# Shaping a minibinder for an HD-domain phosphohydrolase

The target is a metal-dependent phosphohydrolase HD sub domain protein. The site is a broad surface of helices and loops that mixes hydrophobic patches with many charged side chains.

Target sequence: MQTKEIIQKLYTIVQKQAKKPANTFGPDVWETHLLPVIKYAKMLALKRHADVDIVEIAALLHDIASISNSKEIKEHHIHGQRYAQEILSLFHYPQKEIDKVKHCIFAHRGSKQIKRETIEAQCVADGDAMAHFDSLYSLFYLAFEIKKLDPFAGKEFVKEKLERSWNKLTPFAQRLIRDKYKAVKLLLD

Starting binder, a 64-residue protein with three helices: QETDADDPDLSPEEAAAMRIIRRIARETESNLSIATKRKIGALSLYGGDSEATQALIDRLLALN

Backbone model:
């Protein structure tokens, strides 16, 4: 099976899983998180001359454990590796490439201080953090509906979360979304 | 029981991949309500890894 065909099948299966009503994040996660991560990670891979196929596959699969099972959510970077191994083996993807995808999934957690051994892993992790700047409405939902913060406290919570996401980015990723970062800061000031 | 093998839009390989996902996920799936799952998901995806956020996730996971 050619890599292009594998990627097309992964779009189909991941979107179908993300659209299930019982998934952990709700049916909108495909549009609100997964697509933005894939977009940014691929853009970075192209500009940094990384393996775009590895990055796209890893971005597609990076949250598959969290989406599929709420009990796997705390260690989803570990659990996601099994899903990637079994699905990609089914598609006859080479084990050397599967290992690269698994490392991207393992290392994407910005808060776990896990070393990113490859450019591909850096691209996926940056893409994950950059996606927060496309999903302000989800951050406000968390602030107001889940945390029940008042308007000022909720605004400050969203600002602080975005600042932490910005500070986790590589300088290369920061340059790509600097105008969006400035716009968001201007609106939330 | 839902089977992805009966979905006419999936190729045989896609259906097999969906069965792999279902099998792995079902090994540890919980009986949490959809509302509780949504809280856990929002906290995990958007709340960060603060000790307070992780403790709240642990409490919600224990509601099963």
């Amino acid at each position: 099976m050619q890599t292009k065909e594998i990627i097309q099948k992964l779009y189909t299966i991941v979107q179908k899983q993300a659209k299930k009503p019982a998934n952990t994040f709700g049916p909108d996660v495909w549009e609100t998180h997964l697509l933005p991560v894939i977009k940014y990670a691929k853009m970075l891979a192209l500009k940094r001359h990384a393996d775009v196929d590895i990055v796209e596959i890893a971005a597609l699969l990076h949250d598959i454990a969290s989406i599929s099972n709420s009990k796997e959510i705390k260690e989803h970077h570990i659990h996601g590796q099994r899903y990637a191994q079994e699905i990609l083996s089914l598609f006859h993807y080479p084990q050397k490439e599967i290992d690269k995808v698994k490392h991207c999934i393992f290392a994407h957690r910005g808060s776990k201080q896990i070393k990113r051994e490859t450019i591909e892993a850096q691209c996926v992790a940056d893409g994950d953090a950059m996606a927060h700047f496309d999903s302000l409405y989800s951050l406000f939902y968390l602030a107001f509906e889940i945390k029940k913060l008042d308007p000022f406290a909720g605004k400050e919570f969203v600002k602080e979360k975005l600042e932490r996401s910005w500070n986790k980015l590589t300088p290369f990723a920061q340059r790509l979304i600097r105008d969006k970062y400035k716009a968001v800061k201007l609106l939330l000031d | 029981q839902e089977t992805d093998a009966d979905d006419p839009d999936l190729s045989p390989e896609e259906a097999a991949a969906m069965r792999i996902i279902r099998r792995i996920a079902r090994e540890t799936e919980s009986n949490l309500s959809i509302a509780t799952k949504r809280k856990i998901g929002a906290l995990s995806l958007y709340g960060g890894d603060s000790e307070a956020t992780q403790a709240l996730i642990d409490r919600l996971l224990a509601l099963n």

All structures and binding outcomes here are computed, and none is measured. Each design makes substitutions in the current lead, initially the starting binder, and is compared with it.

## The faces of helices 1 and 2

Problem 1. Should I21E, K37A, L43F be considered a gain-of-binding variant?

Solution. No, it is predicted to lose much of its binding. In the lead, binder I21 in helix 1 rests against target Q17, Y83 and I87. In helix 2, L43 meets target L142 and I146, while K37 only grazes the site. The variant has no reliable pose. Burying a charge at 21 could be costly, but no substitution is tested alone.

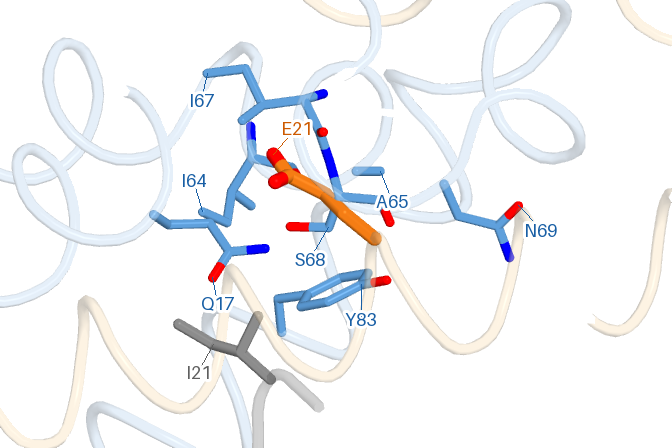
I21E laid onto the earlier pose near target Q17, Y83 and I87, with the old side chain gray, the new one orange and target residues blue. Each close-up shows one of several predicted models, with close polar atoms joined by dashes; the description keeps to bonds found in a majority of the models.

Problem 2. Predict the direction in which I24L shifts affinity for the target.

Solution. Neither direction; predicted affinity is about unchanged. Both side chains lie against target R82, Y83 and E86, so this helix 1 position seems to accept either shape. A few contacts disappear elsewhere, including the salt bridge from binder E27 to target R82, without evident cost. The lead stays.

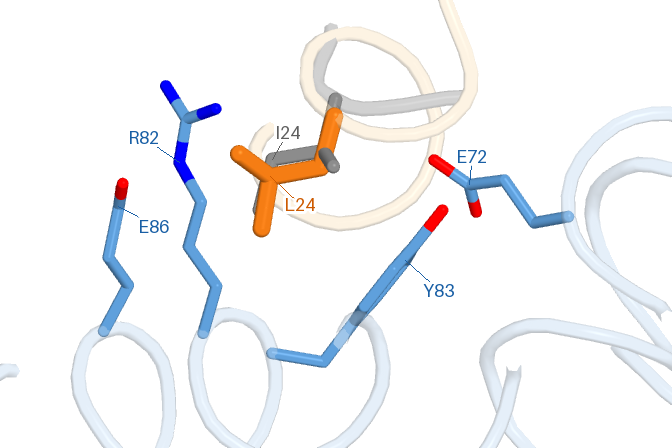
I24L with target R82, Y83 and E86.

Problem 3. Is the A42P variant a weaker or stronger partner for the target?

Solution. Weaker, the prediction suggests. Binder A42 in helix 2 just brushes target L142 and I146, whereas proline makes no lasting contact. The pose shifts, and binder R38 loses its hydrogen bond to the target P21 backbone. Proline lacks the amide hydrogen a helix needs, so it may distort this segment.

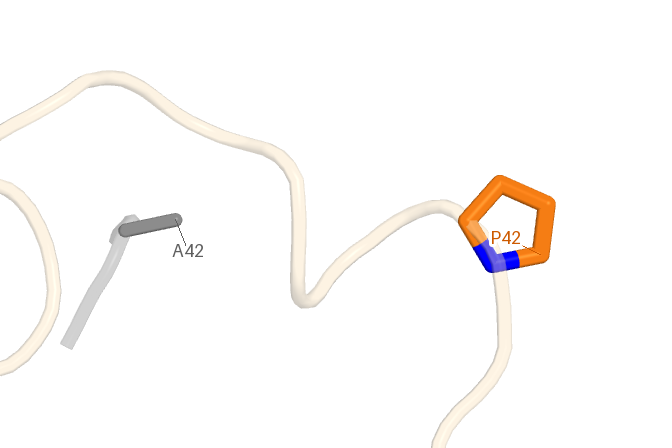
A42P, with the old binder laid onto the new pose and no target residue close enough to draw.

Problem 4. Should A42Y be considered a gain-of-binding variant?

Solution. Yes, it is predicted to gain binding. Where alanine hardly reaches the target, tyrosine packs against its S138, Y141, L142 and I146. The ring probably fills a largely hydrophobic space that a methyl group leaves empty. Binder I34 also picks up target A22. This design becomes the current lead.

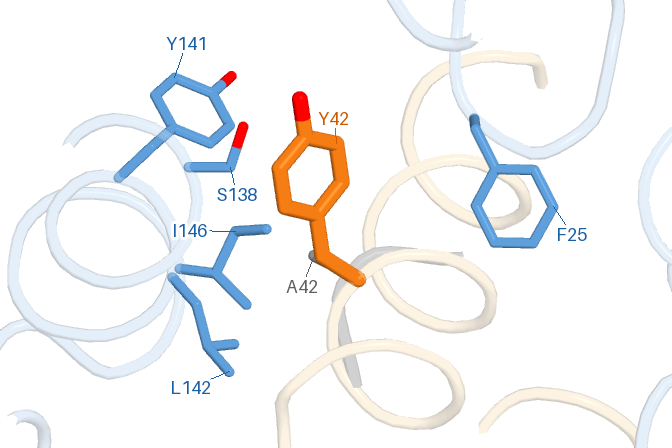
A42Y with target S138, Y141, L142 and I146.

## The N-terminal loop and the helical contacts

Problem 5. Predict the direction in which D4S, R23N, G47A shifts affinity.

Solution. Downward; predicted affinity drops. Binder D4 in the N-terminal loop pairs with target K20, and R23 in helix 1 pairs with target E86, though it also sits near the like-charged R82. Neither replacement keeps a steady contact. In the loop after helix 2, A47 gains packing on target F157. The lost salt bridges may outweigh this, but the effects cannot be separated.

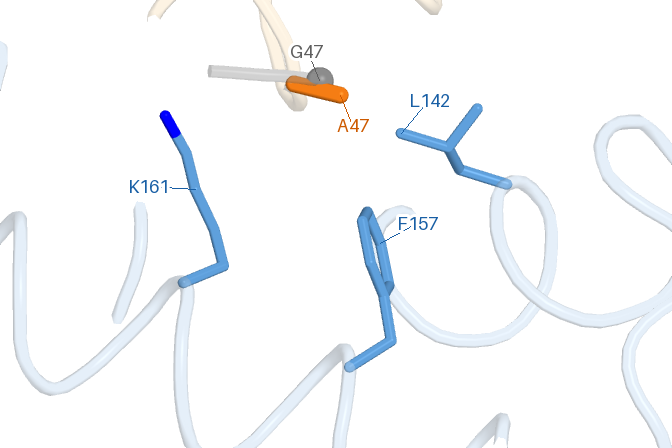
G47A with target L142, F157 and K161.

Problem 6. Is the E14K, G41Y, L45M variant a weaker or stronger partner?

Solution. Much weaker, by prediction, with no dependable pose. In the lead, binder E14 lies against target K9, T12 and I13, G41 skims target T24, F25 and I73, and L45 packs against target F25 and H33. Lysine at 14 could repel K9, and tyrosine at 41 may not fit, but neither explanation is isolated.

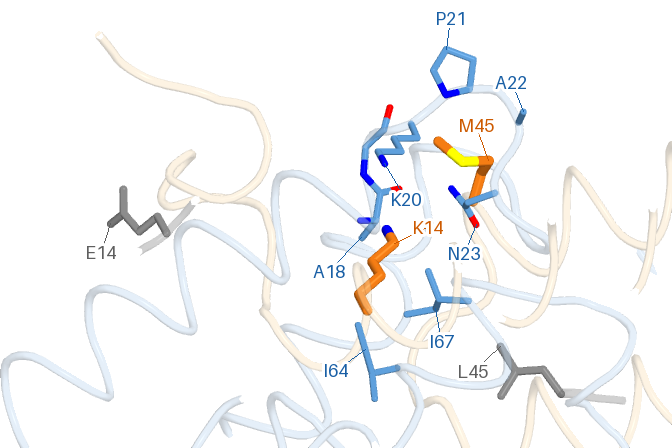
E14K and L45M laid onto the earlier pose, with target residues including K20, P21, I64 and I67.

Problem 7. Should E13D be considered a gain-of-binding variant?

Solution. No, predicted binding is neutral. Binder E13, early in helix 1, touches target M1, K9 and F91. The shorter aspartate keeps the charge and the contacts with K9 and F91, while binder A17 loses its own contact with F91. These differences seem to matter little, and the lead stays.

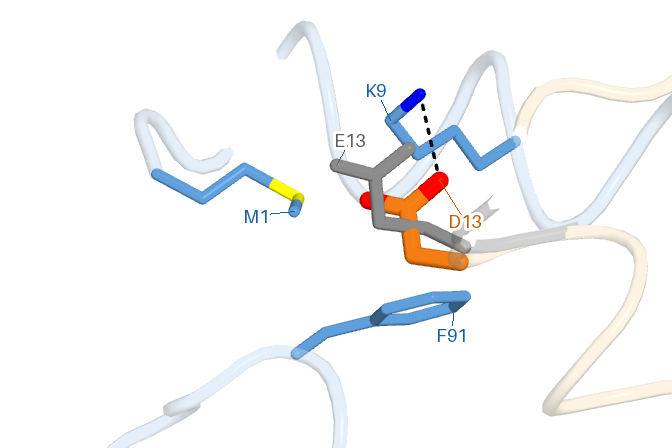
E13D with target M1, K9 and F91.

Problem 8. Predict the direction in which D7N, Y42W, N64Y shifts affinity.

Solution. Sharply downward in the prediction, and no convincing pose emerges. D7N removes the charge that pairs with target K16, Y42W enlarges the ring beside target Y141 and L142, and N64Y alters the binder's last residue, which touches target K71. Tryptophan may be too bulky, but it cannot be blamed alone.

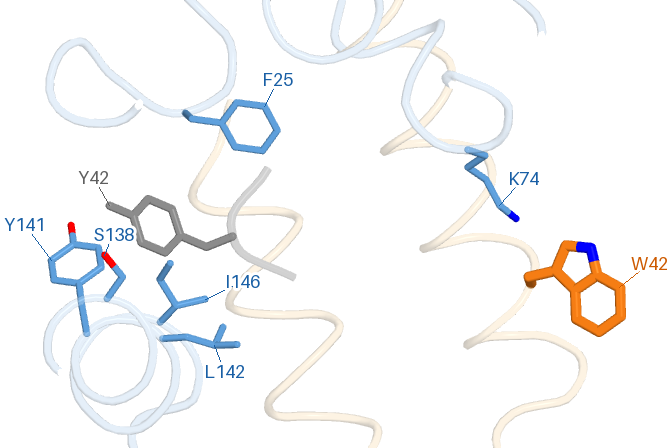
Y42W laid onto the earlier pose near target S138, Y141, L142 and I146.

Problem 9. Is the K37M, Y42R, L61V variant a weaker or stronger partner?

Solution. Far weaker, it appears from the model, which cannot place it reliably. Binder K37 has little contact to lose, while L61 in helix 3 rests on target K71 and K74. Arginine at 42 would bring a charge to target L142 and I146, a plausible but unconfirmed cause.

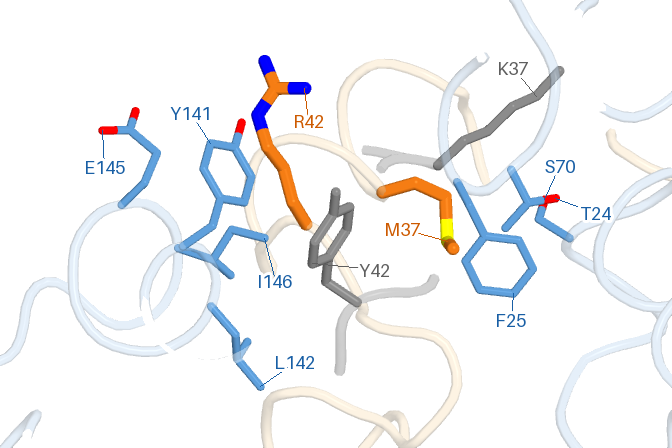
Y42R and K37M laid onto the earlier pose near target F25, S70, Y141, L142 and I146.

Problem 10. Should D4V, K37F, Y42I be considered a gain-of-binding variant?

Solution. No, a large loss is predicted, again without a trustworthy pose. Valine cannot keep binder D4's salt bridge to target K20, and phenylalanine adds bulk at 37. Isoleucine at 42 is hydrophobic but lacks tyrosine's reach and flat ring. Any of these could contribute.

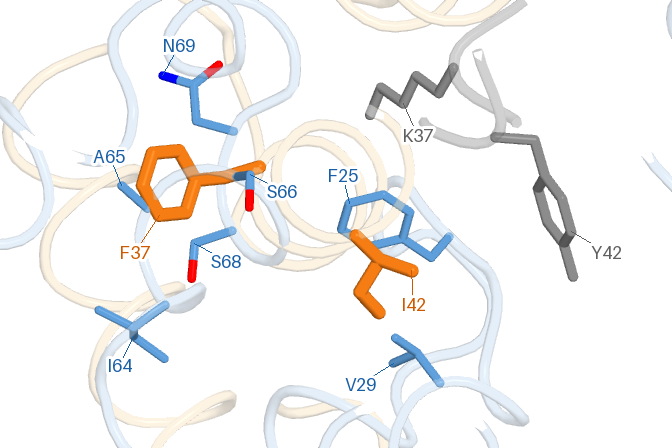
Y42I and K37F laid onto the earlier pose, with target residues including F25, I64, S68 and N69.

## The loops, helix 3 and the ends of helix 1

Problem 11. Predict the direction in which D7Y, T28S, T53D shifts affinity.

Solution. Upward; predicted affinity rises. Binder T53 in helix 3 has no steady contact, but D53 forms a salt bridge with target K147. Loop residue S28 keeps the hydrogen bond to target N69 and adds one involving the backbone. Y7 still packs against target K16 but gives up the salt bridge, and binder E2 replaces D4 as the partner of target K20. The new polar contacts may explain the gain, though no single substitution can be credited. All three are carried into the current lead.

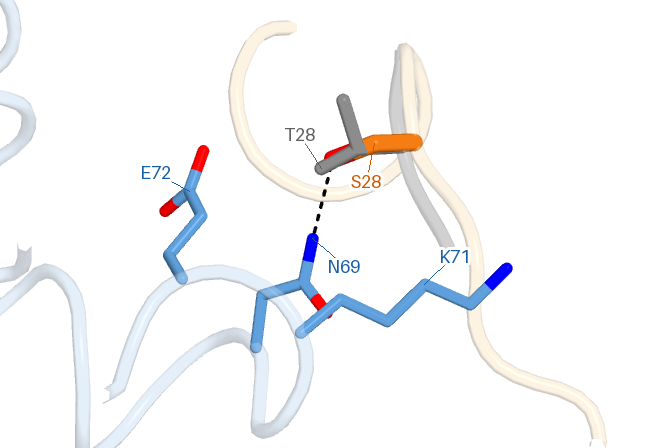
T28S with target N69, K71 and E72.

Problem 12. In this new background, is the E13D variant a weaker or stronger partner?

Solution. Apparently neither, by prediction. Binder E13 now touches only target F91. Aspartate keeps that contact and forms a salt bridge with target K9, as does binder E14. Exposed ion pairs compete with water, which may be why these add nothing evident. The lead stays.

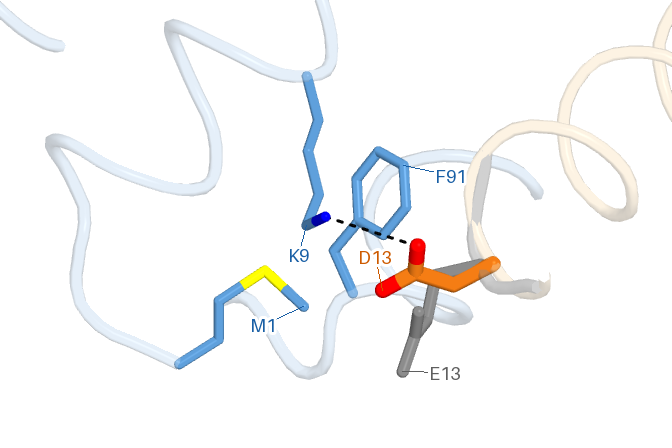
E13D with target M1, K9 and F91.

Problem 13. Should I24L now be considered a gain-of-binding variant?

Solution. No, predicted binding is again neutral. Leucine preserves the packing on target R82, Y83 and E86. Elsewhere, target K20 loses its salt bridge with binder E2 and lies near the like-charged binder R22, with no clear penalty. I24 is retained.

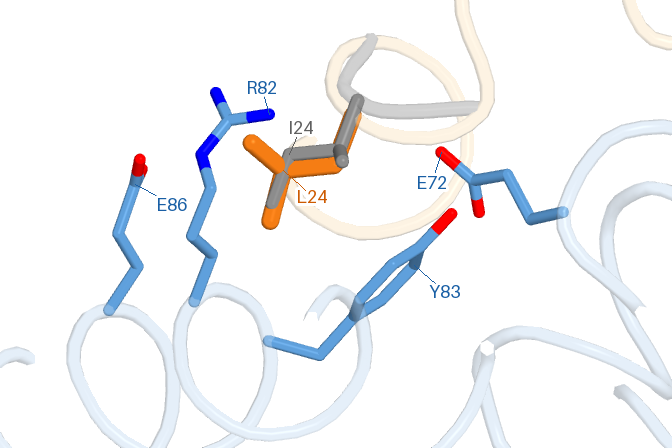
I24L with target R82, Y83 and E86.

## The target's loops and charged surface

Problem 14. Predict the direction in which R23Y, K37D, R38T shifts affinity.

Solution. Steeply downward, the prediction indicates. Binder R38 in helix 2 hydrogen-bonds to the backbone of target P21, N23 and T24 and packs against F25 and G26. Threonine keeps only a backbone-to-backbone bond with T24. Y23 loses the salt bridge to target E86, while D37 gains a hydrogen bond to target S70. Losing arginine's hold on the loop is a likely contributor, although it is not isolated.

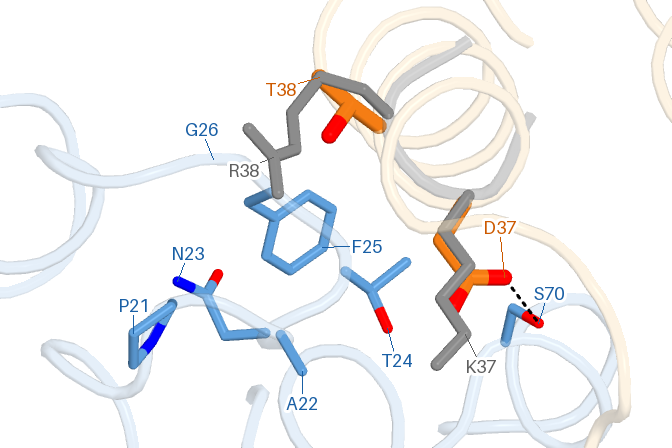
R38T and K37D with target P21, N23, T24, F25, G26 and S70.

Problem 15. Is the E14Q, R38H, D58W variant a weaker or stronger partner?

Solution. Much weaker, according to the model. Binder Q14 keeps the packing of E14. H38 still packs and hydrogen-bonds along the target loop but misses P21. In helix 3, W58 cannot form the salt bridge to target K74, and binder I57 and L61 also lose that lysine. With so much contact preserved, these changes only partly explain the size of the drop.

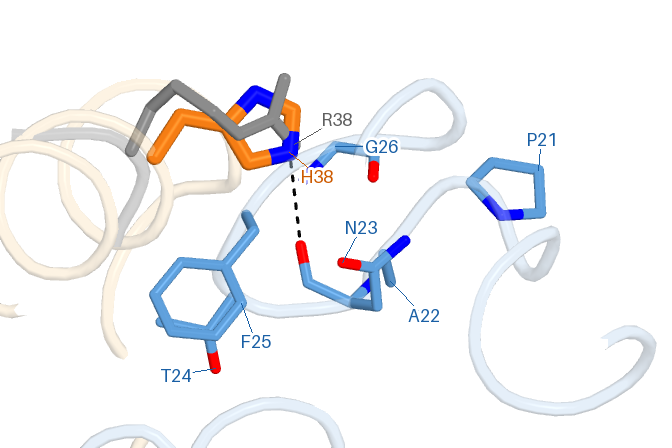
R38H with the target loop from P21 to G26.

Problem 16. Should E14Y, E27A, D58E be considered a gain-of-binding variant?

Solution. No, it is predicted to lose heavily, and its pose is uncertain. E14Y replaces an acid with a ring beside target K9, T12 and I13. E27A removes the partner of target R82, and D58E lengthens the partner of target K74. The old contacts do not reveal which matters most.

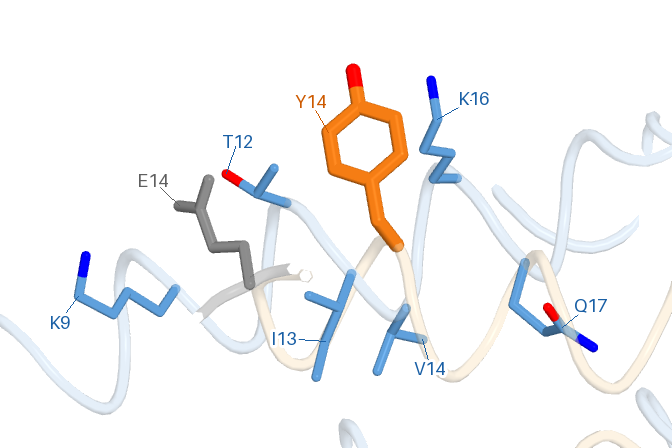
E14Y laid onto the earlier pose near target K9, T12, I13 and K16.

Problem 17. Predict the direction in which L32Q shifts affinity.

Solution. Neither direction; affinity is expected to stay about level. Binder L32, in the loop before helix 2, only grazes target S70, whereas glutamine hydrogen-bonds to it. That bond probably just replaces one to water. The lead stays.

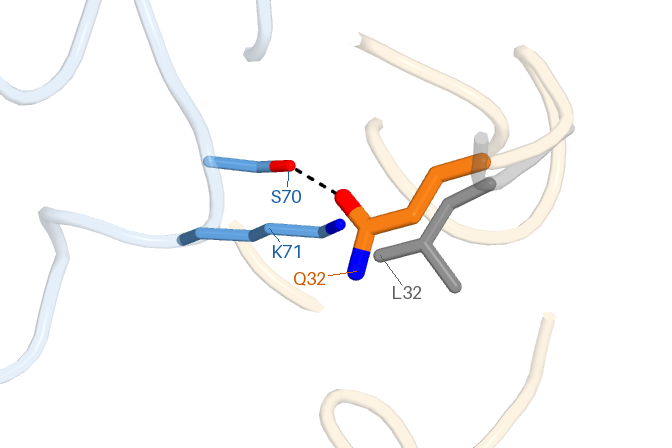
L32Q with target S70 and K71.

Problem 18. Is the E27D variant a weaker or stronger partner?

Solution. Apparently neither, in the prediction. At the end of helix 1, the shorter aspartate loses the salt bridge to target R82 and merely brushes target S68. Binder A25 also loses a hydrogen bond to target Y83. Both interactions seem dispensable, and the lead stays.

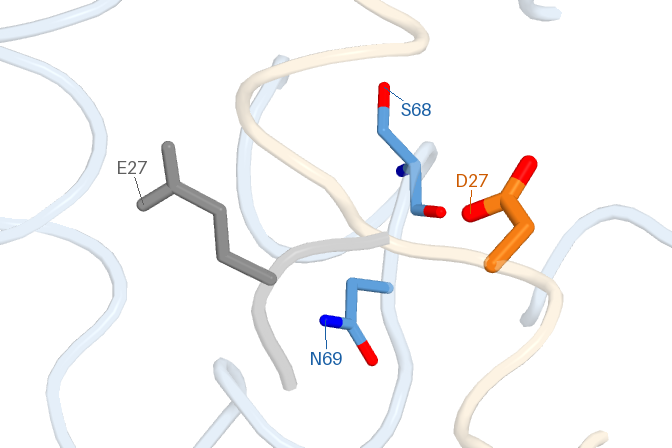
E27D, with the old binder laid onto the new pose, near target S68 and N69.

## The whole interface

The best design is that of Problem 11, carrying D7Y, T28S, A42Y and T53D. It is predicted to bind far better than the starting binder, with a confidently modelled interface.

Final sequence: QETDADYPDLSPEEAAAMRIIRRIARESESNLSIATKRKIGYLSLYGGDSEADQALIDRLLALN

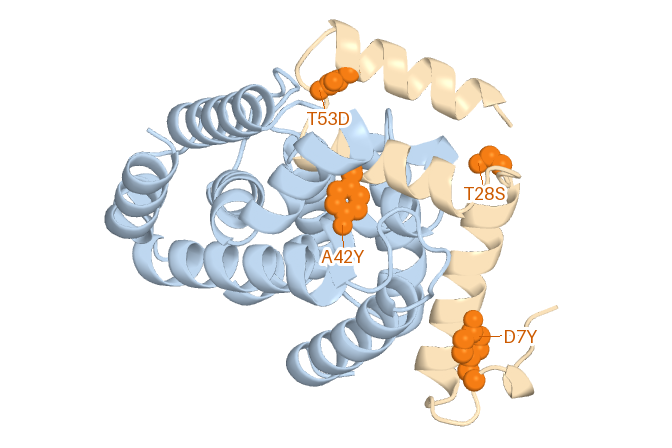
The final complex, with the target pale blue, the binder pale orange and the side chains that differ from the start as orange spheres.

The predictions favor hydrophobic packing from two binder helices. In helix 1, A17, M18, I20 and I21 cover target I13, Y83, I87 and L90, and position 24 accepts isoleucine or leucine. In helix 2, L43, L45 and Y46 meet target F25, H33, L139 and L142. The clearest single gain comes from tyrosine at 42, against target Y141, L142 and I146.

Around this packing, the favored design has R38 reaching the target's loop backbone, S28 bonding to target N69, and acids at 53 and 58 facing target K147 and K74. These are supported only by combined substitutions. Binder positions 13, 27 and 32 tolerate the changes tested, and an extra exposed polar contact does not by itself improve predicted binding.

The predictions argue against proline at 42. More tentatively, they disfavor other replacements for Y42, a charge at 21, bulk at 41, and replacing E14 or R38, since each appears only in combinations predicted to bind far worse.